# Refining a Helical Minibinder Against a Phage Tail Assembly Protein

The target is a phage tail assembly protein from Pseudomonadota, possibly one domain of it. The binder is an 87-residue helical minibinder. Every structure and every outcome below is computed; nothing has been measured at the bench.

Target sequence: MTQKAAQPDQAAIALDTPIQRGEQTITDVMLRKPRSGELRGLTLNDLLHMEAGALIKLIPRISTPMLTETDMNRLDPADLTQMGTAVAGFLLPRAMKAADSLPV

Starting binder sequence: SEEEILRRIKERTMRFLAKIAEKFPDSKAAKQLVIVFAYLTAMDISRRELLRGLRNFRKHLKAAGILEDEELKREIDEIIREAARGL

Predicted complex (target, then binder):
């Protein structure tokens, strides 16, 4: 049974390629919706375009367990894409997200 | 005109996105990518910004395994080539 909402303030990401930290293995990462201060130095445009450089900087600020930029630079591209779509989803305007489900 | 070219590229992009959704109806990754890029394509953006988005989108389509479909691979490459022509 899934517990994940369609557009939650959090997203659970099961990694295609686990991250190795010595003897620790990270297989799942939780991302949360960033707060405005966590977007410092980043633009909404870069994040909506899923720019790798922007994602590498943002995701460490919002991930549990906390990922480093080194982890991000070695991340499987498929996992980066999954995380990027989650991030972009957090930032889409509410009206845009609701367009498919609401009458005008 | 530049405006007409941009409109054509956006229309072609939207048809491409619809094709992805049709070919991958049960893929969460494909659905999410289509939604995000449809939003970007609908925005009032320059041709250069659309080209930037298309190139990033192609990378993410490849990462998600969607470009193993040769028709989709050819089509995104053609769209990018059209968007880049003369820039």
């Amino acid at each position: 049974m899934t517990q994940k909402a369609a557009q939650p303030d959090q997203a659970a990401i099961a990694l295609d390629t686990p991250i190795q930290r010595g003897e620790q293995t990270i297989t799942d990462v939780m991302l949360r919706k960033p707060r405005s201060g966590e977007l410092r130095g980043l633009t909404l445009n870069d994040l909506l375009h899923m720019e790798a450089g922007a994602l590498i900087k943002l995701i460490p600020r919002i991930s549990t367990p906390m990922l480093t930029e080194t982890d991000m630079n070695r991340l499987d591209p498929a996992d980066l894409t999954q995380m990027g779509t989650a991030v972009a989803g957090f930032l889409l305007p509410r009206a845009m997200k609701a367009a498919d489900s609401l009458p005008v | 005109s530049e405006e007409e070219i941009l409109r054509r590229i956006k229309e072609r992009t939207m048809r491409f996105l619809a094709k992805i959704a049709e070919k991958f109806p049960d893929s969460k990754a494909a659905k999410q990518l289509v939604i995000v890029f449809a939003y970007l394509t609908a925005m009032d953006i320059s041709r250069r910004e659309l080209l930037r988005g298309l190139r990033n989108f192609r990378k993410h389509l490849k990462a998600a395994g969607i470009l193993e479909d040769e028709e989709l691979k050819r089509e995104i490459d053609e769209i990018i080539r059209e968007a880049a022509r003369g820039l």

The site poses a mixed chemical problem. Part of it is greasy: the target's Met50, Ala88, Leu92, Pro93 and Met96 offer hydrophobic surface. Beside this lies a polar edge with Asn45, His49 and two acids, Asp46 and Glu51. Thr81 and Thr85 can do a little of both.

The binder meets this surface with two helices. From helix 2, Leu33, Val36, Tyr39 and Leu40 cover mostly hydrophobic ground, while Gln32 rests on Thr85. From helix 3, Glu49, Arg52 and Asn56 face the polar edge, His60 reaches Met50 and Thr81, and Ala63 sits against Pro77. Each variant below changes the parent sequence, meaning the best design so far. Before reading on, try predicting each result from what the old residue touches.

## L33M + E49D

Leu33, in helix 2, packs against the target's Met50, Thr81 and Thr85. Glu49, in helix 3, hydrogen-bonds to Asn45. Both substitutions are conservative: one hydrophobic residue for another, and one acid for a shorter one.

Predicted call on L33M + E49D: no real difference. The parent sequence stays. Met33 keeps both threonines but loses Met50, and Asp49 now bonds to His49 through its own backbone. Binder Met14 also gains Pro103. Similar chemistry probably explains the similar result.

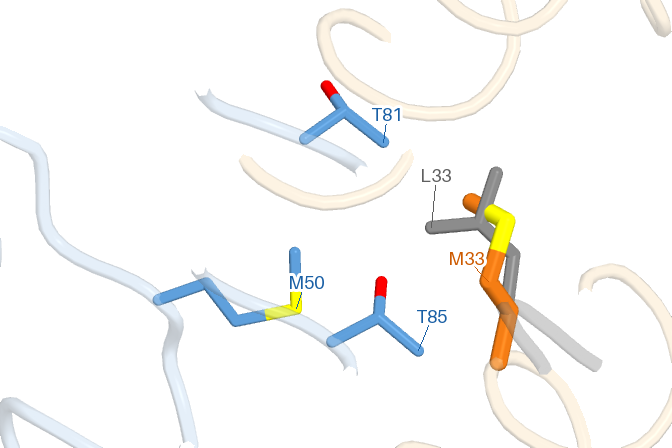
L33M beside the target's Met50, Thr81 and Thr85, with the old side chain gray, the new one orange and the target blue. These views use one predicted model apiece and draw its polar contacts as dashes; the discussion ignores those that don't recur across predictions.

## G53H + A63D

Gly53, in helix 3, only grazes the target's His49. Ala63, further along that helix, nestles against Pro77. The substitutions bring in a bulky ring and a negative charge.

If G53H + A63D goes ahead, the parent sequence is expected to remain by far the better binder of the target, so it stays. The model cannot place the variant reliably, which leaves no new contacts to read. Added bulk and a charge near a proline are plausible causes, but the two cannot be separated.

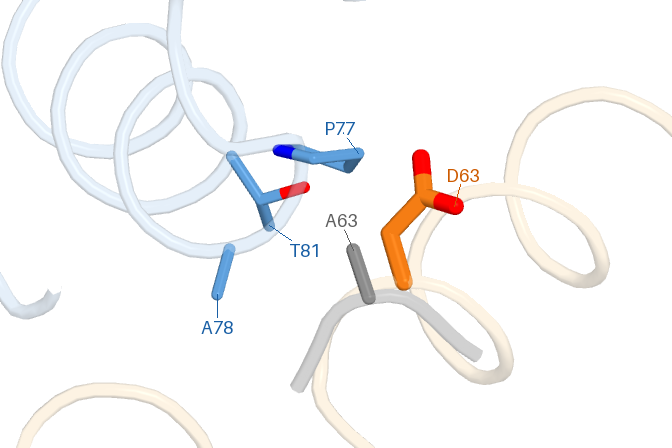
A63D near the target's Pro77, Ala78 and Thr81.

## L40R + E49R

Leu40, in helix 2, covers the target's Leu48 and His49, while Glu49 holds its hydrogen bond to Asn45. Both positions become arginine.

Scoring of L40R + E49R against the target places it far below the parent sequence, in prediction, and the parent is kept. No dependable complex emerges. A likely reason is that a charged side chain is a poor replacement for leucine against Leu48, though the reversed charge at 49 may contribute as well.

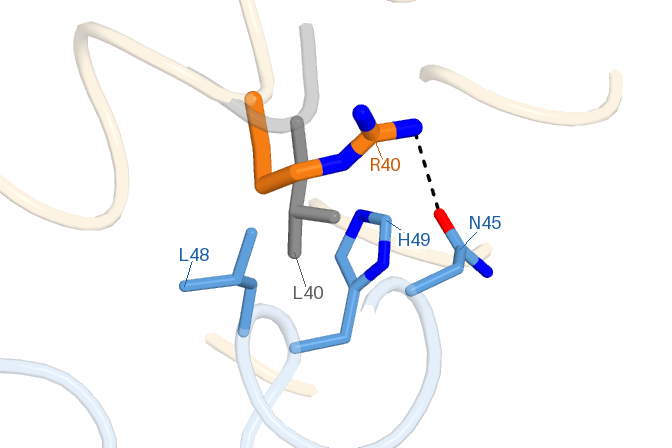
L40R near the target's Asn45, Leu48 and His49.

## K28A + R52A

Lys28, in helix 2, has no lasting contact with the target. Arg52, in helix 3, forms salt bridges with Asp46 and Glu51 and also lies against His49 and Glu51. Alanine replaces both.

Predicted call on K28A + R52A: much worse. The parent sequence carries on. The binding pose is no longer trustworthy. Alanine cannot pair with the target's two acids, so losing Arg52 is the likelier cause, although Lys28 was not tested separately.

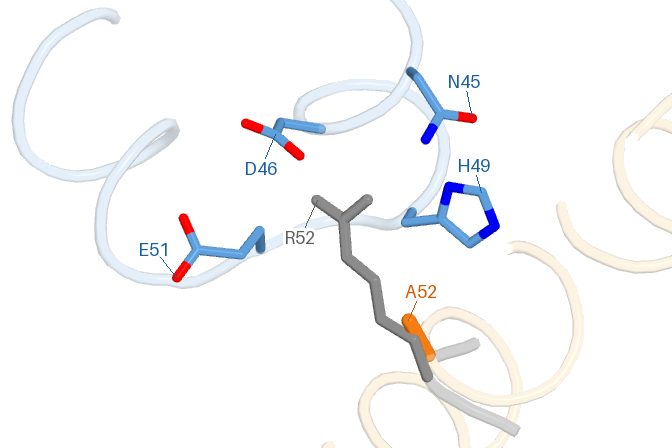
R52A near the target's Asn45, Asp46, His49 and Glu51.

## Y39M + A63L

Tyr39, in helix 2, lies over the target's Leu92, Pro93 and Met96. Ala63 touches Pro77. Methionine replaces the aromatic ring, and leucine enlarges the alanine.

If Y39M + A63L goes ahead, the parent sequence is predicted to stay well ahead as a binder of the target, and it is retained. The complex is not modelled with confidence. Methionine is hydrophobic but lacks tyrosine's broad, flat ring, and leucine needs more room than alanine; either could be responsible.

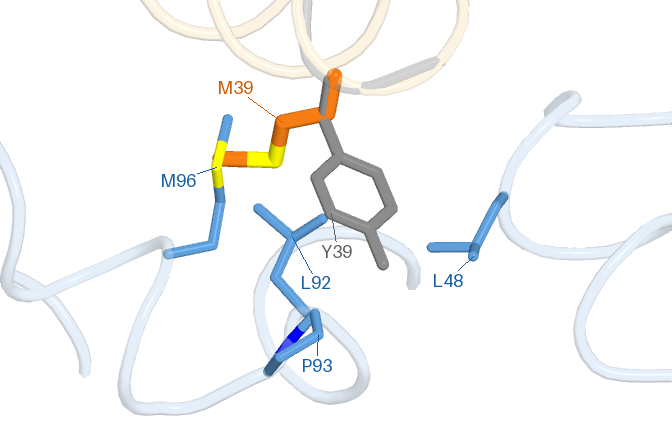
Y39M laid onto the earlier design's pose, near the target's Leu48, Leu92, Pro93 and Met96.

## L33T + A63V

Leu33 again supplies its contacts with Met50, Thr81 and Thr85, and Ala63 its contact with Pro77. Here threonine replaces the leucine and valine the alanine.

Scoring of L33T + A63V against the target places it far below the parent sequence, by prediction, so the parent remains. The variant has no reliable placement. Threonine is smaller and more polar than leucine, so it probably offers Met50 less hydrophobic surface; the extra bulk at 63 may matter too.

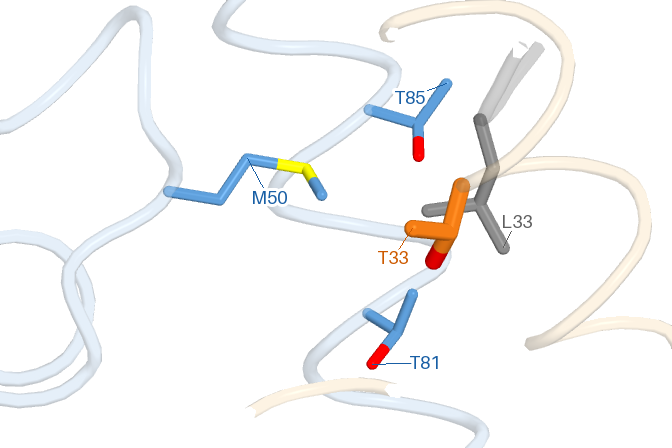
L33T near the target's Met50, Thr81 and Thr85.

## L33Y + G53A

The same leucine now becomes tyrosine, a larger aromatic residue. Gly53, with its slight contact to His49, gains a methyl group as alanine.

Predicted call on L33Y + G53A: much worse. The parent sequence is unchanged. Once more the model finds no pose it can stand behind. Tyrosine may simply be too large for the space leucine fills, but the change at 53 keeps that from being certain.

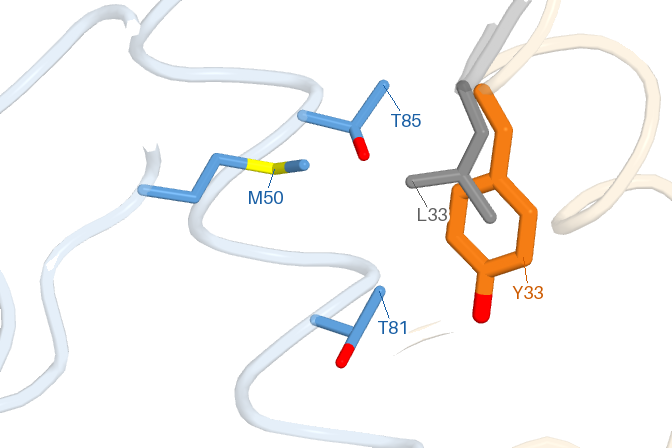
L33Y near the target's Met50, Thr81 and Thr85.

## E49Q + A63G

Glu49 hydrogen-bonds to the target's Asn45, and Ala63 packs on Pro77. Glutamine keeps the length of Glu49 but removes its charge; glycine strips Ala63 of its methyl group.

If E49Q + A63G goes ahead, the parent sequence is expected to remain much the better binder of the target, and it stays in place. No credible interface is produced. Glycine gives up the small hydrophobic contact and tends to loosen a helix, which may explain the fall, with the lost charge a second candidate.

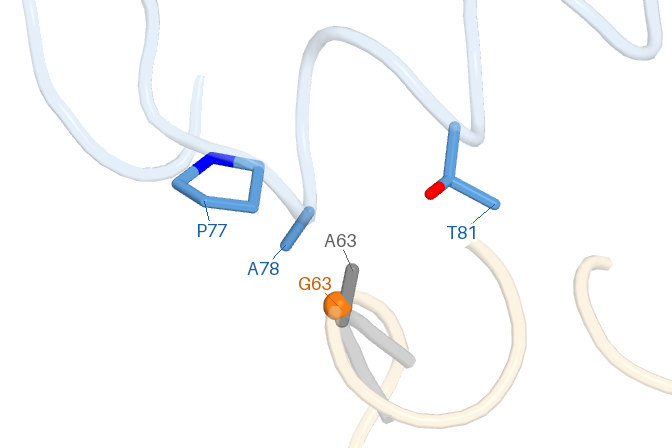
A63G near the target's Pro77, Ala78 and Thr81.

## R52K + N56L

Arg52 bridges Asp46 and Glu51, and Asn56, one turn further along helix 3, hydrogen-bonds to Glu51. Lysine preserves the positive charge, while leucine removes the polar group.

Scoring of R52K + N56L against the target places it far below the parent sequence, in prediction, and the parent continues. The pose is too uncertain to interpret. Leucine cannot replace the side-chain hydrogen bond to Glu51, a probable part of the loss; lysine's share is unknown.

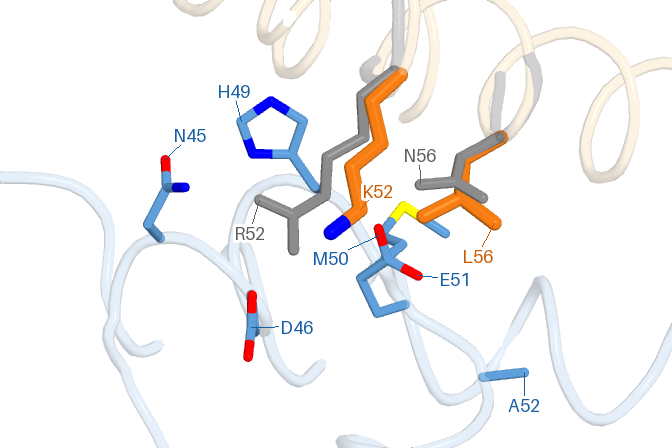
R52K and N56L laid onto the earlier design's pose, near the target's Asn45, Asp46, His49, Met50, Glu51 and Ala52.

## V36I + A64V

Val36, in helix 2, packs on the target's Ala88. Ala64, in helix 3, has no steady contact. Both substitutions enlarge a hydrophobic side chain.

Predicted call on V36I + A64V: better. Both changes are carried forward in a new parent sequence. Ile36 keeps Ala88 and adds Thr85, Val64 reaches Thr81, and Gln32 gains a hydrogen bond to Thr85, while Arg52 loses its packing on His49. The added hydrophobic surface probably helps, though the pair cannot be divided.

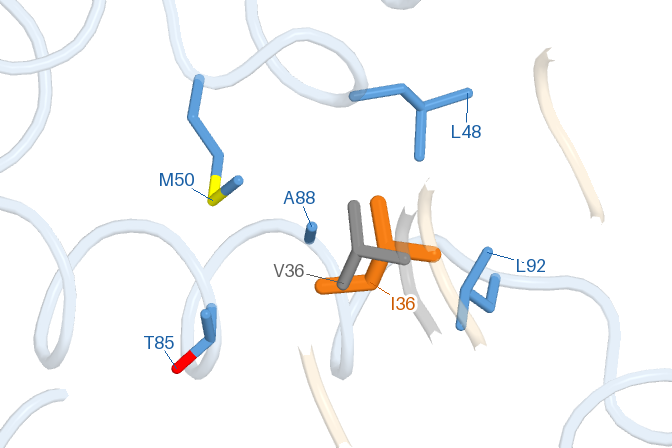
V36I near the target's Leu48, Met50, Thr85, Ala88 and Leu92.

## A21Y + L40M

Ala21, in helix 1, makes no steady contact with the target. Leu40 still covers Leu48 and His49. The substitutions add a large aromatic residue and swap leucine for the more flexible methionine.

If A21Y + L40M goes ahead, the parent sequence is predicted to be the better binder of the target, and it is kept. Yet Tyr21's side chain hydrogen-bonds to the backbone of Asp100, Met40 retains both old contacts, and Ile36 gains Met50. The contacts do not explain the decline.

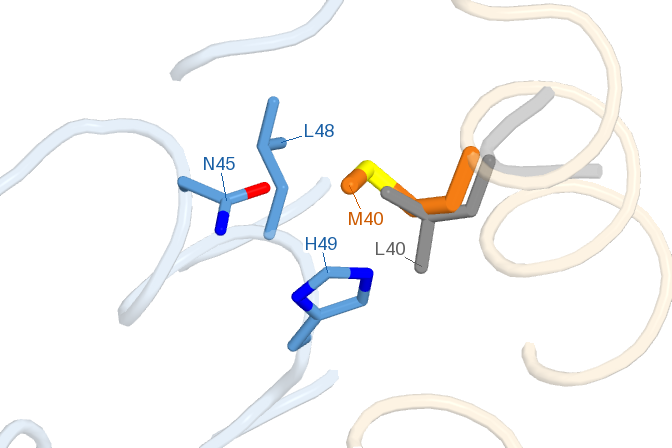
L40M near the target's Asn45, Leu48 and His49.

## R8A + L17M

Arg8 and Leu17 both sit in helix 1, and neither has a steady contact with the target. One substitution removes a charge; the other exchanges two hydrophobic residues.

Scoring of R8A + L17M against the target places it above the parent sequence, in prediction. Both substitutions join the parent. Neither new residue touches the target, but in helix 2 Ile35 gains Asp100, and Ile36 and Phe37 both gain Met50. Any benefit is therefore indirect, and the contacts do not show how it arises.

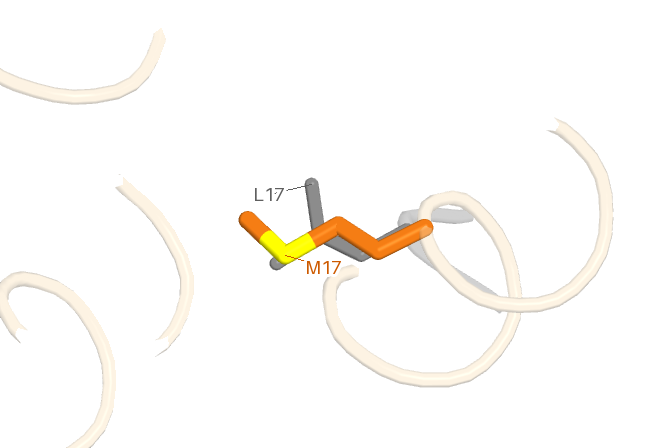
L17M in helix 1, with no target residue close enough to be drawn.

## I36M + L40F

Ile36 now packs on Met50, Thr85 and Ala88, and Leu40 on Leu48 and His49. Both substitutions stay hydrophobic but change shape: a flexible chain at 36, an aromatic ring at 40.

Predicted call on I36M + L40F: much worse. The parent sequence holds. Met36 keeps only Ala88, and Phe40 only His49. Phe37 loses Met50, and Arg52 loses its contacts with Glu51, while Asn56 gains a hydrogen bond to His49. Poorer shape matching is a reasonable inference, shared between the two positions.

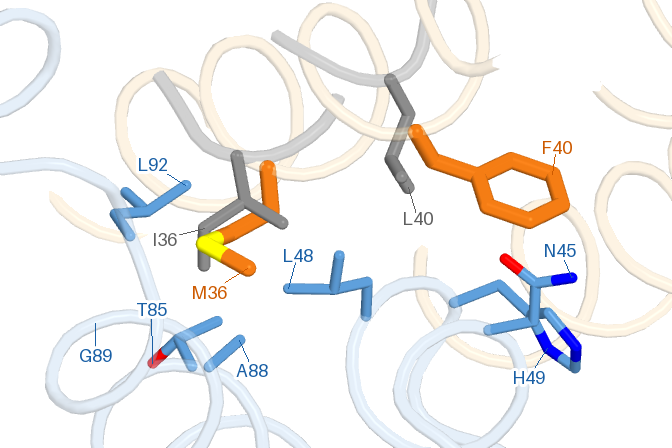
I36M and L40F near the target's Asn45, Leu48, His49, Thr85, Ala88, Gly89 and Leu92.

## R52Q + N56D

Arg52 has its salt bridges to Asp46 and Glu51, and Asn56 its hydrogen bond to Glu51. Glutamine is neutral, and aspartate is negative.

If R52Q + N56D goes ahead, the parent sequence is expected to be far the better binder of the target, so it remains. The modelled complex cannot be trusted. Together the substitutions remove a positive charge and add a negative one beside target acids, so repulsion is a likely contributor.

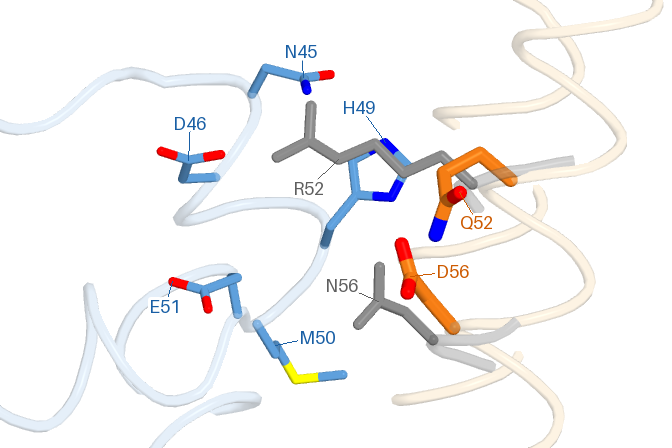
R52Q and N56D near the target's Asn45, Asp46, His49, Met50 and Glu51.

## V34F + I36T

Val34, in helix 2, lacks a steady target contact, whereas Ile36 packs on Met50, Thr85 and Ala88. Phenylalanine adds bulk at 34; threonine brings a hydroxyl group to 36.

Scoring of V34F + I36T against the target places it far below the parent sequence, by prediction, and the parent stands. The whole pose shifts. Thr36 retains only Ala88, Phe34 gains nothing, and contacts from Gln32, Leu33 and Ile35 are lost. Threonine's smaller hydrophobic surface may be one reason; the bulk at 34 may be another.

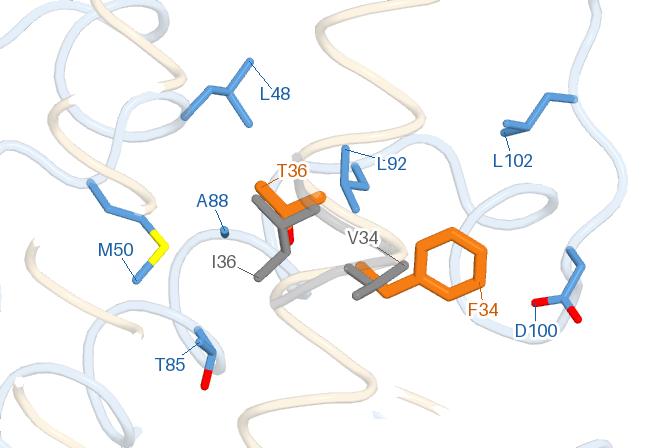
I36T and V34F near the target's Leu48, Met50, Thr85, Ala88, Leu92, Asp100 and Leu102.

## Q32L + N56D

Gln32, in helix 2, both packs on Thr85 and hydrogen-bonds to it. Asn56 bonds to Glu51. Leucine drops the polar group at 32, and aspartate adds a negative charge at 56.

Predicted call on Q32L + N56D: much worse. The parent sequence is retained. No firm pose survives. Leucine cannot make glutamine's side-chain hydrogen bond, and aspartate would face a like charge on Glu51; the variant does not say which matters more.

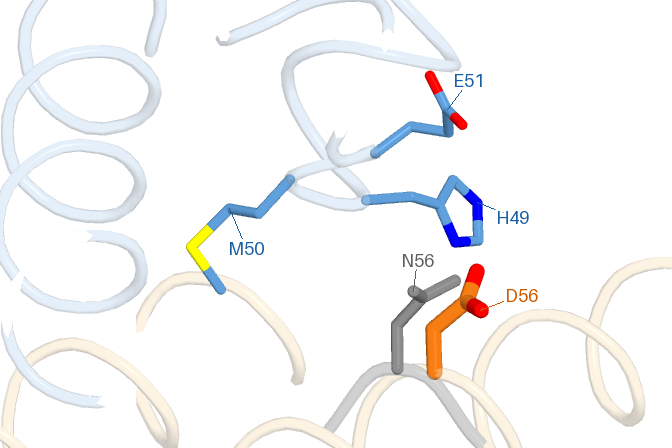
N56D near the target's His49, Met50 and Glu51.

## E49I + R52K

In the current parent, Glu49 makes only a marginal contact with His49, while Arg52 bridges both Asp46 and Glu51. Isoleucine replaces the acid, and lysine replaces the arginine.

If E49I + R52K goes ahead, the parent sequence is predicted to remain far superior as a binder of the target, and it is kept. Lys52 holds the bridge to Asp46 but merely packs on Glu51, and Ile49 sits loosely by Asn45 and His49. Ile35 and Phe37 also lose contacts. The weaker link to Glu51 is a plausible factor, not an isolated one.

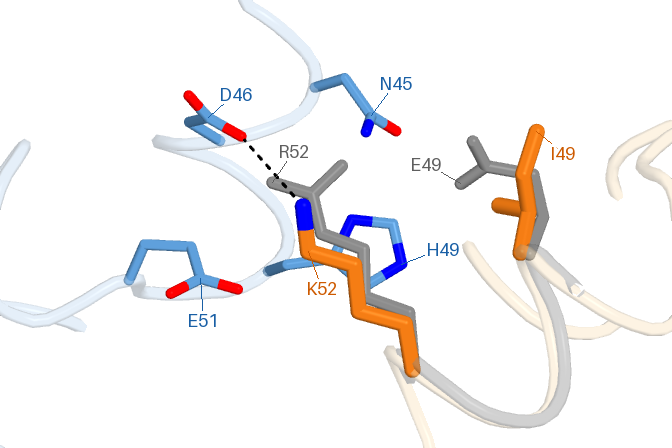
R52K and E49I near the target's Asn45, Asp46, His49 and Glu51.

## L40V + D44E

Leu40 packs on Leu48 and His49. Asp44, in the loop after helix 2, has no steady contact. Valine is a smaller hydrophobic residue, and glutamate is a longer acid.

Scoring of L40V + D44E against the target places it above the parent sequence, in prediction. Both substitutions are adopted. Val40 keeps both contacts, Glu44 gains a hydrogen bond to His49, and Arg52 gains one to Asn45. Glutamate's extra reach probably helps, though valine's part is not separated from it.

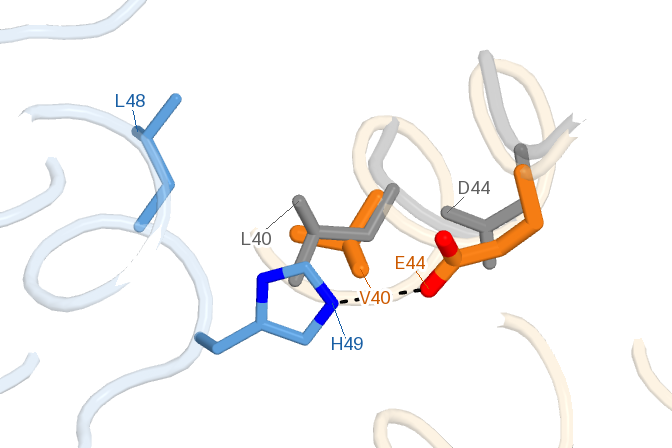
L40V and D44E near the target's Leu48 and His49.

## The final design

This last variant is the overall best, and it is predicted to be far better than the starting design. It carries R8A, L17M, V36I, L40V, D44E and A64V.

Final binder sequence: SEEEILRAIKERTMRFMAKIAEKFPDSKAAKQLVIIFAYVTAMEISRRELLRGLRNFRKHLKAVGILEDEELKREIDEIIREAARGL

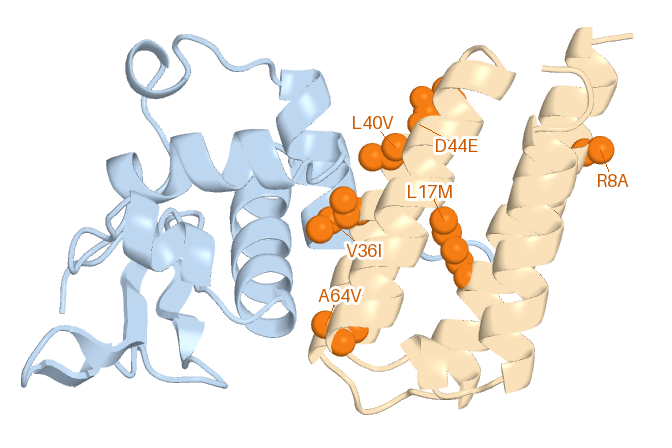
The whole final complex, with the target pale blue, the binder pale orange and the side chains that differ from the start shown as orange spheres.

## What this target wants from a binder

The predictions favor a hydrophobic helix 2 with well-chosen shapes. Position 33 suits leucine; methionine is tolerated alongside E49D, while the variants with threonine or tyrosine fare badly. Position 36 favors isoleucine, which reaches Met50, Thr85 and Ala88, over methionine or threonine. Tyrosine at 39 is worth keeping for Leu92, Pro93 and Met96. At 40, valine appears in the best design, and arginine is a poor prospect beside Leu48. Gln32 can serve Thr85 with both packing and a hydrogen bond.

On helix 3, the predictions favor arginine at 52, facing Asp46 and Glu51: every variant with alanine, lysine or glutamine there falls far behind. Asparagine at 56 suits Glu51 better than leucine or aspartate appears to. Alanine at 63 looks right for Pro77, since variants with glycine, valine, leucine or aspartate all do poorly. Glutamate at 44 offers a useful bond to His49, and valine at 64 adds contact with Thr81.

What to avoid, then, is extra negative charge near Glu51, polar or charged replacements on the hydrophobic face, and changes of size at the snug positions. These lessons keep some doubt, because every variant changes two residues at once, and the gain from R8A + L17M shows that contacts alone do not account for everything.